# Mutating a minibinder against a DUF1573 domain-containing protein from Bacteroidales

Target sequence: MKRSLTIISALLLASVCAFAQKEFGSARFDNTVYDFGRVNTKDGAVRCSFSVTNIGDEPLNIFAVTTTCSCTNVVWTRKEIAPGEAGTIDVSYSNDEGPYPFDKALNVYLSCMDRPVILHVKGTAYTAKKKKCK

Starting binder sequence: QESDEYYSIVMKKDKNGNIKMTIEADKGTSYSDLKKDLQEIADYAEKNPGSDDSYIKKVKKKAKELFKKYGDKNRAYKIILLALIDFLAQ

Predicted complex (target, then binder):
């Protein structure tokens, strides 16, 4: 009885780990979360890129991206993404809010669905002391 | 074929809650009426920064009116207007 419960629990945990959602309608993202790790506020803006592949049979467009903060700037593929092709969503985080953790959401509106895909850029900002030169 | 047709909108709030919107459309797009109406909403929102609830309700109402007017015309219009309405509801 206890061994059966343990096996069931292990299978459920494995199933949860296998279901990271990166496919949304006909769009497949390489990732939906980018973690910069620790970033020094004195290094200025940090940048990352998300890749989205059209896994469907119709053209795919990225029509809009919304952010909740002026600290995130976004540039993305404006041209239609043909079946089998990929586009990009390039994100710049200003890294000027101060030395604390951040998690910024981006809502990406695609031609293939009415709900946005939510992307995250996150990290932990810190401020290193100035390096003295002789 | 010098240009690709596209619509895009970038919507942001700053840390004070002020709304910034940038609307881009390719020069060859036939959707000039929607671009004009969206630009009017963007200009009106920029003139009234912050958290005036009466003003925000008026902007939301105008966005929903545009959704009724344009939402069934094509998918780009529908999705862009849904993005605007969702953004204003935050």
């Amino acid at each position: 009885m206890k061994r059966s419960l343990t096996i069931i629990s292990a299978l459920l945990l494995a199933s949860v780990c296998a279901f990271a959602q990166k496919e949304f309608g006909s769009a497949r993202f390489d990732n939906t979360v980018y973690d910069f790790g620790r970033v020094n506020t004195k290094d200025g803006a940090v940048r990352c890129s998300f890749s989205v592949t059209n896994i469907g049979d119709e053209p795919l467009n990225i029509f809009a991206v919304t952010t909740t903060c002026s600290c995130t700037n976004v540039v993305w593929t404006r041209k239609e993404i043909a079946p089998g092709e990929a586009g990009t969503i390039d994100v710049s985080y200003s890294n000027d809010e101060g030395p604390y953790p951040f998690d910024k959401a981006l809502n990406v509106y695609l031609s293939c669905m009415d709900r946005p895909v939510i992307l995250h850029v996150k990290g932990t900002a810190y401020t290193a002391k100035k390096k003295k030169c002789k | 074929q010098e240009s690709d047709e596209y619509y895009s909108i970038v919507m942001k709030k700053d840390k004070n809650g002020n709304i910034k919107m940038t609307i881009e459309a390719d020069k060859g797009t036939s959707y000039s009426d929607l671009k004009k109406d969206l630009q009017e909403i963007a200009d009106y929102a920029e003139k009234n920064p912050g958290s005036d609830d009466s003003y925000i309700k008026k902007v939301k109402k105008k966005a929903k009116e545009l959704f009724k007017k344009y939402g069934d015309k094509n998918r780009a219009y529908k999705i862009i207007l849904l993005a605007l309405i969702d953004f204003l509801a935050q």

All structures and binding outcomes described here were computed, and none was measured in an experiment.

## Variant 1: Phe87Asn

Phe87Asn, in the binder's third helix, was predicted to weaken binding greatly. Phenylalanine had packed against target Thr66, but with asparagine the model could not place the binder reliably. A small polar amide was probably a poor substitute for that broad nonpolar ring. The starting sequence remained the working design.

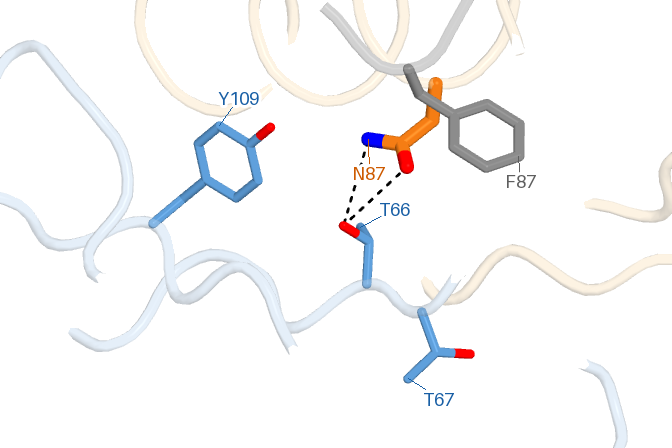
Phe87Asn near target Thr66, Thr67 and Tyr109, with the old side chain gray, the new one orange and target residues blue. Only one of the repeated predictions is pictured each time, with dashes for its possible hydrogen bonds; the text counts only contacts that most of the models share.

## Variant 2: Tyr6Arg, Val10Ala and Arg75Tyr

With Tyr6Arg, Val10Ala and Arg75Tyr together, predicted affinity fell sharply. On the binder's first strand, Tyr6 had rested against target Arg78 and Val10 against Trp76. In the third helix, Arg75 had hydrogen-bonded to the backbone of target Ser111 and formed a salt bridge with Asp114. No dependable complex emerged, and charge repulsion, lost packing or the missing salt bridge could each have contributed.

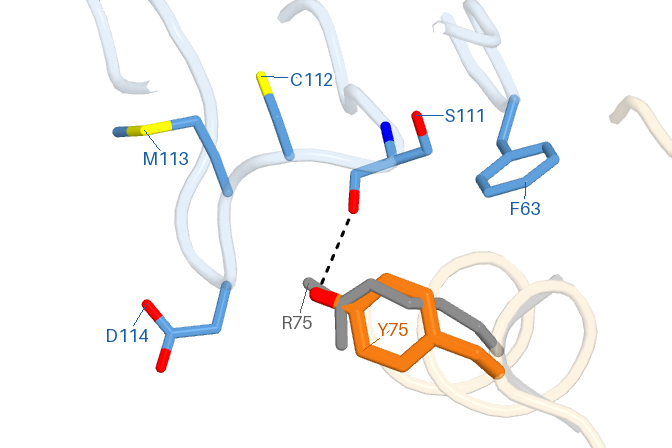
Arg75Tyr with target Phe63, Ser111 and Asp114.

## Variant 3: Asp4Ser

Asp4Ser left predicted affinity essentially unchanged. This binder loop residue only grazed target Lys79 as aspartate, and Lys79 and Glu80 as serine, so its charge apparently mattered little here. The working design kept aspartate.

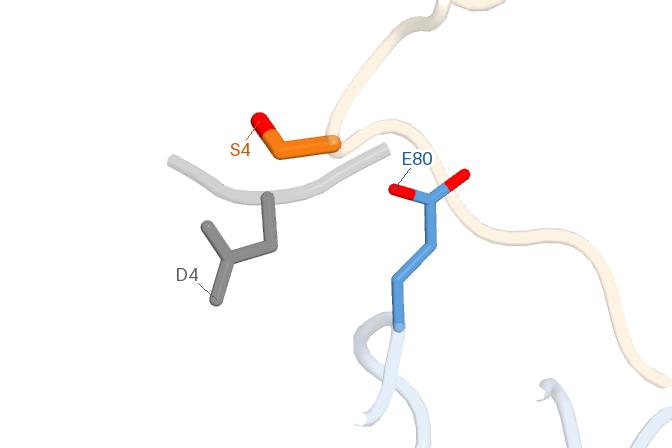
Asp4Ser near target Glu80, with the old binder overlaid on the new pose.

## Variant 4: Asp86Ser

By the model, Asp86Ser made the binder about as likely to bind as before. Serine preserved the hydrogen bond from the third helix to target Tyr109, suggesting that a neutral hydroxyl could stand in for the carboxylate. Binder Ile9 and Met11 lost some contacts with the target strand spanning Ala64 to Thr67, at no evident cost. The mutation was not retained.

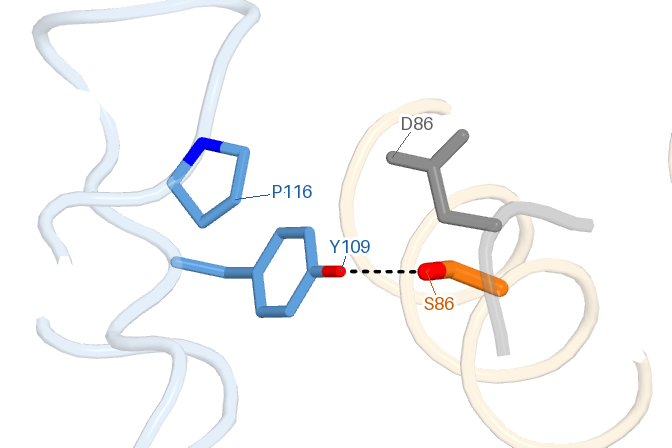
Asp86Ser beside target Tyr109 and Pro116.

## Variant 5: Phe87Met

Predicted affinity was much lower with Phe87Met. The binder had no reliable placement once the ring against target Thr66 was gone. Methionine is nonpolar but slender and flexible, so hydrophobicity alone seemed insufficient at this position.

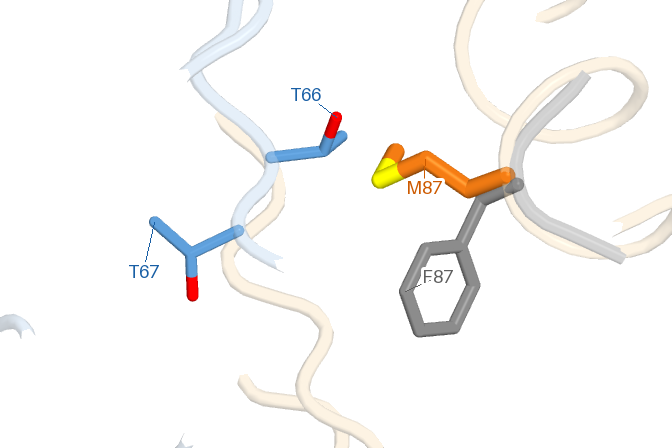
Phe87Met near target Thr66 and Thr67, with the variant overlaid on the earlier design's pose.

## Variant 6: Ile9Arg

Ile9Arg made the binder far less likely to bind, according to the model. Ile9, on the first strand, had packed against target Ala64 while its backbone hydrogen-bonded to that of Val65, as neighboring strands do in a sheet. Arginine left the binding arrangement uncertain, perhaps because this nonpolar spot could not accommodate a long, charged side chain.

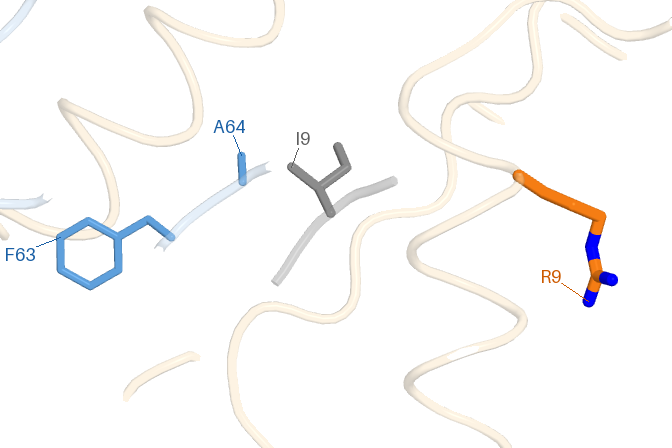
Ile9Arg near target Phe63 and Ala64, with the variant superimposed on the earlier design's pose.

## Variant 7: Phe87Leu

Phe87Leu was predicted to weaken binding, though less severely than asparagine or methionine. Leucine only brushed target Thr66, Thr67 and Thr68, where phenylalanine had packed against Thr66. Binder Lys13 gained a backbone hydrogen bond to Thr67 and Gln90 met Thr68, while Ile79 lost contact with Asp114. Taken together, the substitutions at position 87 suggested that the ring's size and flat shape mattered, and Phe87 stayed.

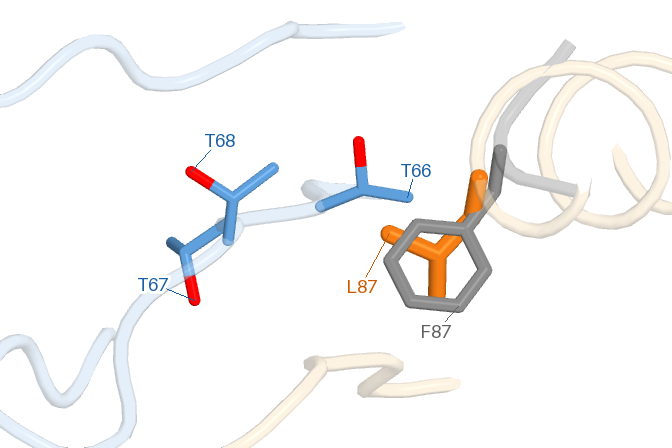
Phe87Leu beside target Thr66, Thr67 and Thr68.

## Variant 8: Val10Phe

Predicted affinity rose substantially with Val10Phe. From the binder's first strand, valine had packed only against target Trp76, whereas phenylalanine also reached Val65, Thr67, Asn73 and Val74. The larger ring probably filled space between the target's strands that valine had left open, burying more nonpolar surface. Binder Lys12 also gained a hydrogen bond to the backbone of target Ser70. This variant became the working design.

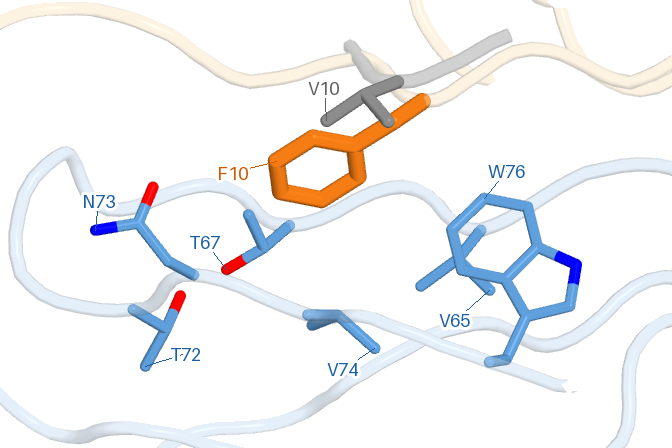
Val10Phe among target Val65, Thr67, Asn73, Val74 and Trp76.

## Variant 9: Ala76Met

Ala76Met made no appreciable difference to predicted binding. Methionine packed from the third helix against target Phe63, as alanine had, while binder Arg75 stopped packing against Ser111. The longer chain seemed to be accommodated without finding a new partner, and alanine was kept.

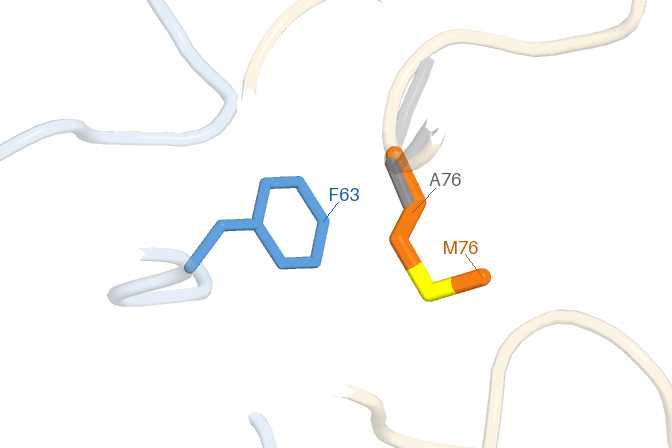
Ala76Met next to target Phe63.

## Variant 10: Ile9Leu

Predicted affinity held steady with Ile9Leu. Leucine kept the backbone hydrogen bonds that Ile9 made to target Phe63 and Val65 in the working design, although it no longer packed against Ala64, and binder Ser8 lost contact with Phe63. A similarly sized nonpolar residue apparently sufficed to preserve strand pairing. Isoleucine remained in place.

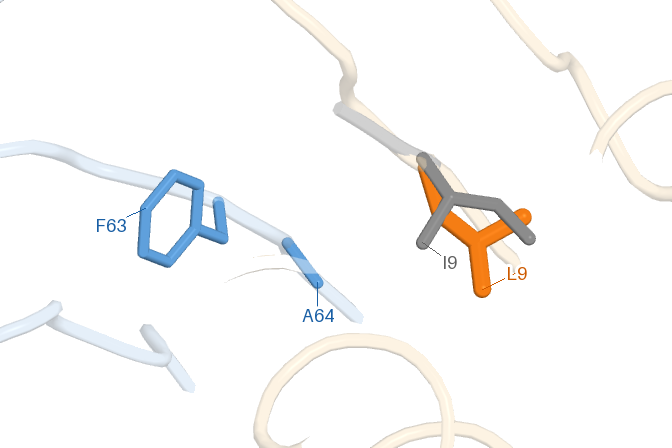
Ile9Leu alongside target Phe63 and Ala64.

## Variant 11: Ile79Tyr

Ile79Tyr brought a steep fall in predicted affinity. Isoleucine, in the third helix, had packed against target Phe63, Tyr109 and Asp114. Tyrosine kept only Phe63 of these, and instead lay against Ser111 and hydrogen-bonded to its backbone. Binder Arg75 lost its own Ser111 contacts and its salt bridge to Asp114, bonding to Asn61 instead. The bulky ring seemed to have displaced the arginine, showing how a new hydrogen bond can come at a neighbor's expense.

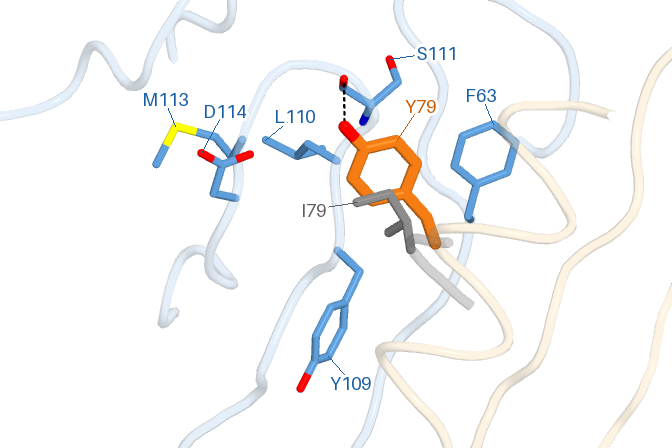
Ile79Tyr among target Phe63, Tyr109, Ser111 and Asp114.

## Variant 12: Ala76Leu

With Ala76Leu, the modelled binder was much less likely to bind. Leucine still packed against target Phe63, and the only loss was binder Leu82's contact with Asp114, so the contacts did not readily explain the size of the drop. Since methionine had been tolerated, leucine's branched shape may have been harder to fit than an unbranched chain.

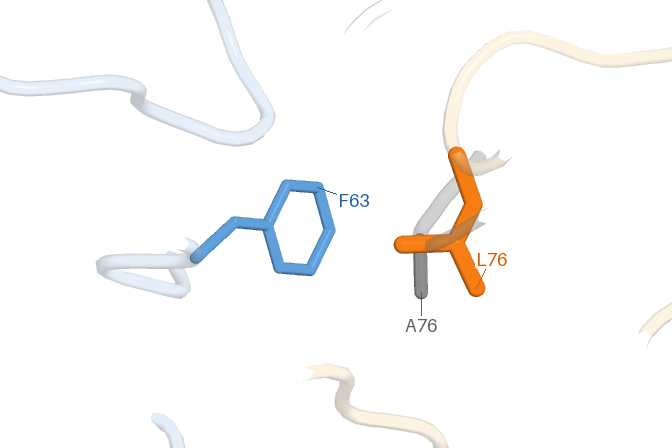
Ala76Leu beside target Phe63.

## Variant 13: Tyr7Ile

Tyr7Ile was predicted to strengthen binding. Both side chains, on the first strand, made only glancing contact with target Phe63, so direct packing offered no explanation. Elsewhere, binder Tyr6 gained packing against target Lys79 and Arg75 a hydrogen bond to the Met113 backbone, while Leu82 lost contact with Asp114. Isoleucine suits strands well and may have subtly adjusted this one. The mutation joined Val10Phe in the working design.

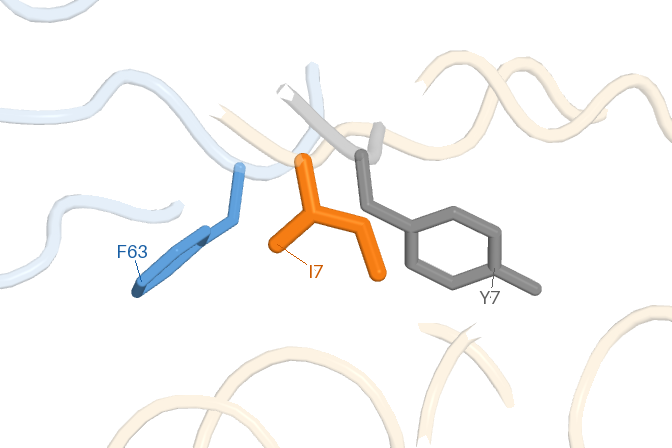
Tyr7Ile near target Phe63.

## Variant 14: Met11Leu

Predicted affinity was higher with Met11Leu. In the working design, methionine had packed against target Thr66. Leucine did the same and added backbone hydrogen bonds to Val65 and Thr67. Because those bonds involve the main chain, the less flexible side chain probably helped indirectly, by seating the first strand against the target. Binder Leu82 regained contact with Asp114, while Glu24 lost its salt bridge to target Arg78. Met11Leu was carried forward.

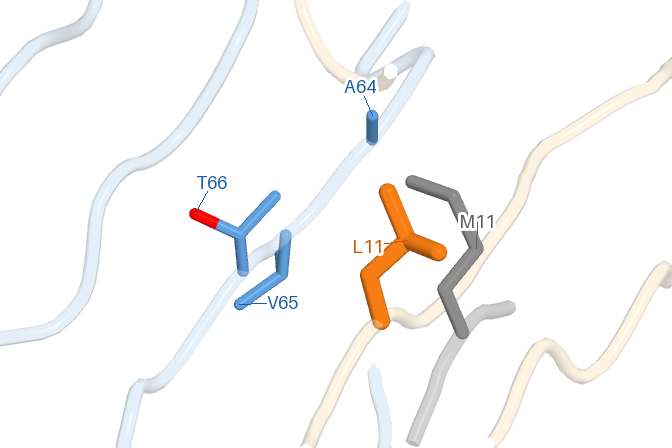
Met11Leu along target Ala64, Val65 and Thr66.

## Variant 15: Ile9Lys

Ile9Lys was predicted to weaken binding severely. Isoleucine had packed against target Ala64 and paired its backbone with Phe63 and Val65, but lysine gave no trustworthy complex. Its backbone could in principle make the same bonds, so the long, charged side chain was the likely problem.

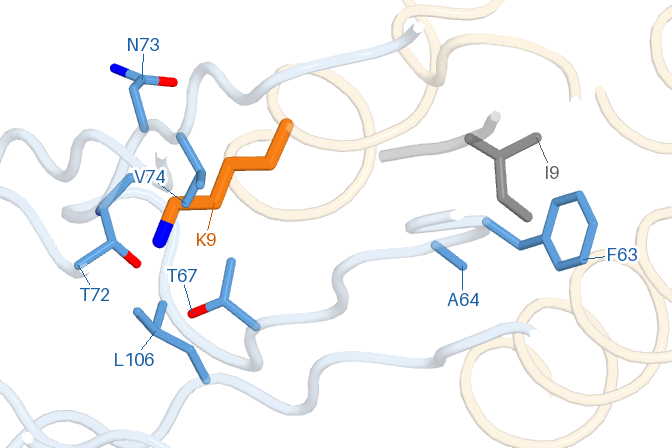
Ile9Lys overlaid on the earlier design's pose, with target residues including Phe63, Ala64, Thr67 and Val74.

## Variant 16: Ile9Arg

Ile9Arg, now in the updated working design, again lowered predicted affinity sharply. The model found no settled arrangement to replace isoleucine's contacts with target Phe63, Ala64 and Val65. The mutations adopted at binder positions 7, 10 and 11 had apparently not made a positive charge acceptable here.

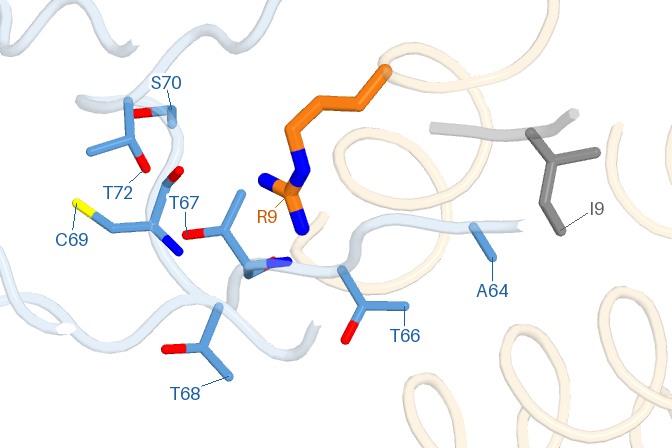
Ile9Arg superimposed on the earlier design's pose, with target residues including Ala64, Thr66, Thr67 and Ser70.

## Variant 17: Lys27Pro, Ala45Met and Leu82Ile

Lys27Pro, Ala45Met and Leu82Ile together made the binder more likely to bind, by the model. Position 27, in a loop, and position 45, in the first helix, had no persistent target contact before or after. In the third helix, Ile82 kept leucine's packing against target Asp114 and added Tyr109. That contact might have helped, but so might changes within the binder's own fold, and no mutation could be credited alone. All three entered the working design.

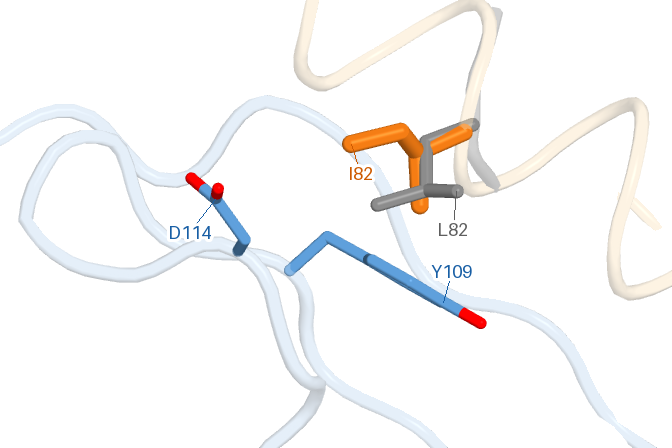
Leu82Ile beside target Tyr109 and Asp114.

## Variant 18: Asp4Gly, Ile80Val and Ala83Phe

Predicted affinity fell a long way with Asp4Gly, Ile80Val and Ala83Phe combined. Binder Asp4 had by now formed a salt bridge with target Lys79, while in the third helix Ile80 packed against Phe63 and Ala83 against Tyr109. The variant could not be positioned with confidence. Phenylalanine may have crowded Tyr109, but the lost charge or reduced packing could also have been responsible.

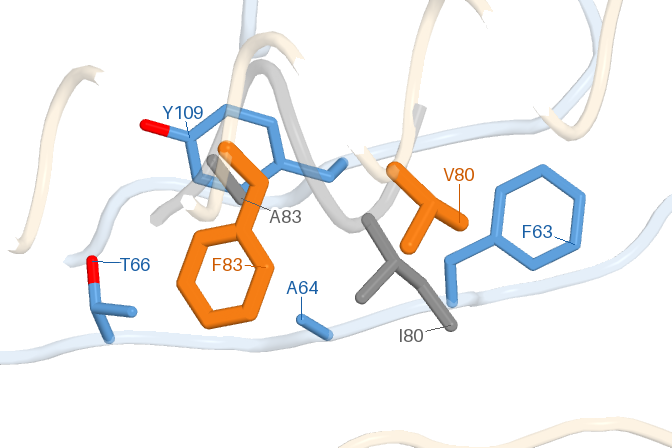
Ala83Phe and Ile80Val near target Phe63, Ala64, Thr66 and Tyr109.

## Variant 19: Phe10Trp

Phe10Trp left predicted affinity about where it was. Tryptophan kept the packing against target Asn73, Val74 and Trp76, lost Val65, and hydrogen-bonded to Thr67 instead of packing against it. Binder Ser8 gained a hydrogen bond to target Arg78, but Lys12 lost its contacts with Ser70 and Thr72. Gains and losses appeared to cancel, and phenylalanine was retained.

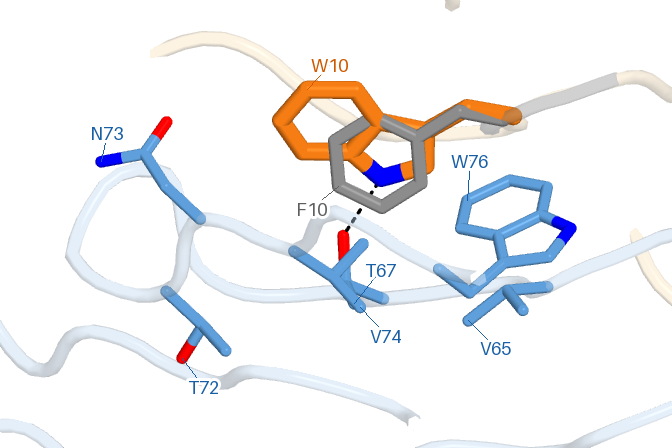
Phe10Trp among target Val65, Thr67, Asn73, Val74 and Trp76.

## The final design

Variant 17 was the best design overall, carrying Tyr7Ile, Val10Phe, Met11Leu, Lys27Pro, Ala45Met and Leu82Ile. Its predicted affinity was far higher than that of the starting binder, and its interface was modelled with confidence.

Final binder sequence: QESDEYISIFLKKDKNGNIKMTIEADPGTSYSDLKKDLQEIADYMEKNPGSDDSYIKKVKKKAKELFKKYGDKNRAYKIILIALIDFLAQ

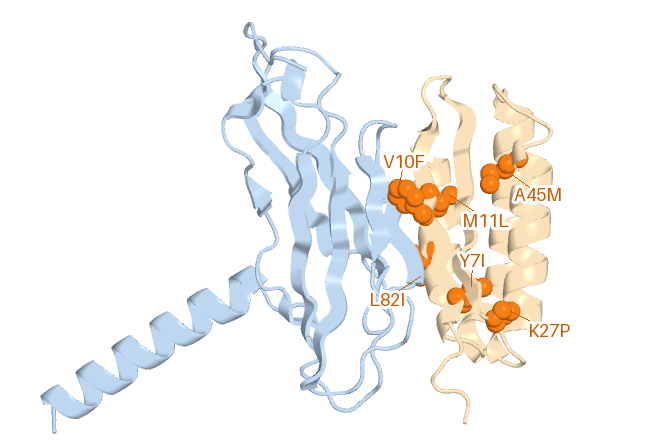
The whole final complex, with the target pale blue, the binder pale orange and side chains that differ from the start as orange spheres.

## What this target wants from a binder

The predictions favored a binder strand paired with the target's backbone from Phe63 to Thr67. Binder position 9 suited isoleucine or leucine, position 10 a large aromatic side chain reaching Val74 and Trp76, and position 11 leucine against Thr66. Isoleucine was preferred to tyrosine at position 7, for reasons that remained unclear.

They also favored a helix covering target Phe63, Tyr109 and Thr66, with binder Ala76, Ile79 and Phe87 kept in place. Ile80, Ile82 and Ala83 added packing, though none was tested alone. Binder Arg75 and Lys78 supplied positive charges for target Asp114, and either aspartate or serine at position 86 could hydrogen-bond to Tyr109.

The changes to avoid, by these predictions, were arginine or lysine at binder position 9, leucine at 76, tyrosine at 79, and giving up the aromatic ring at 87.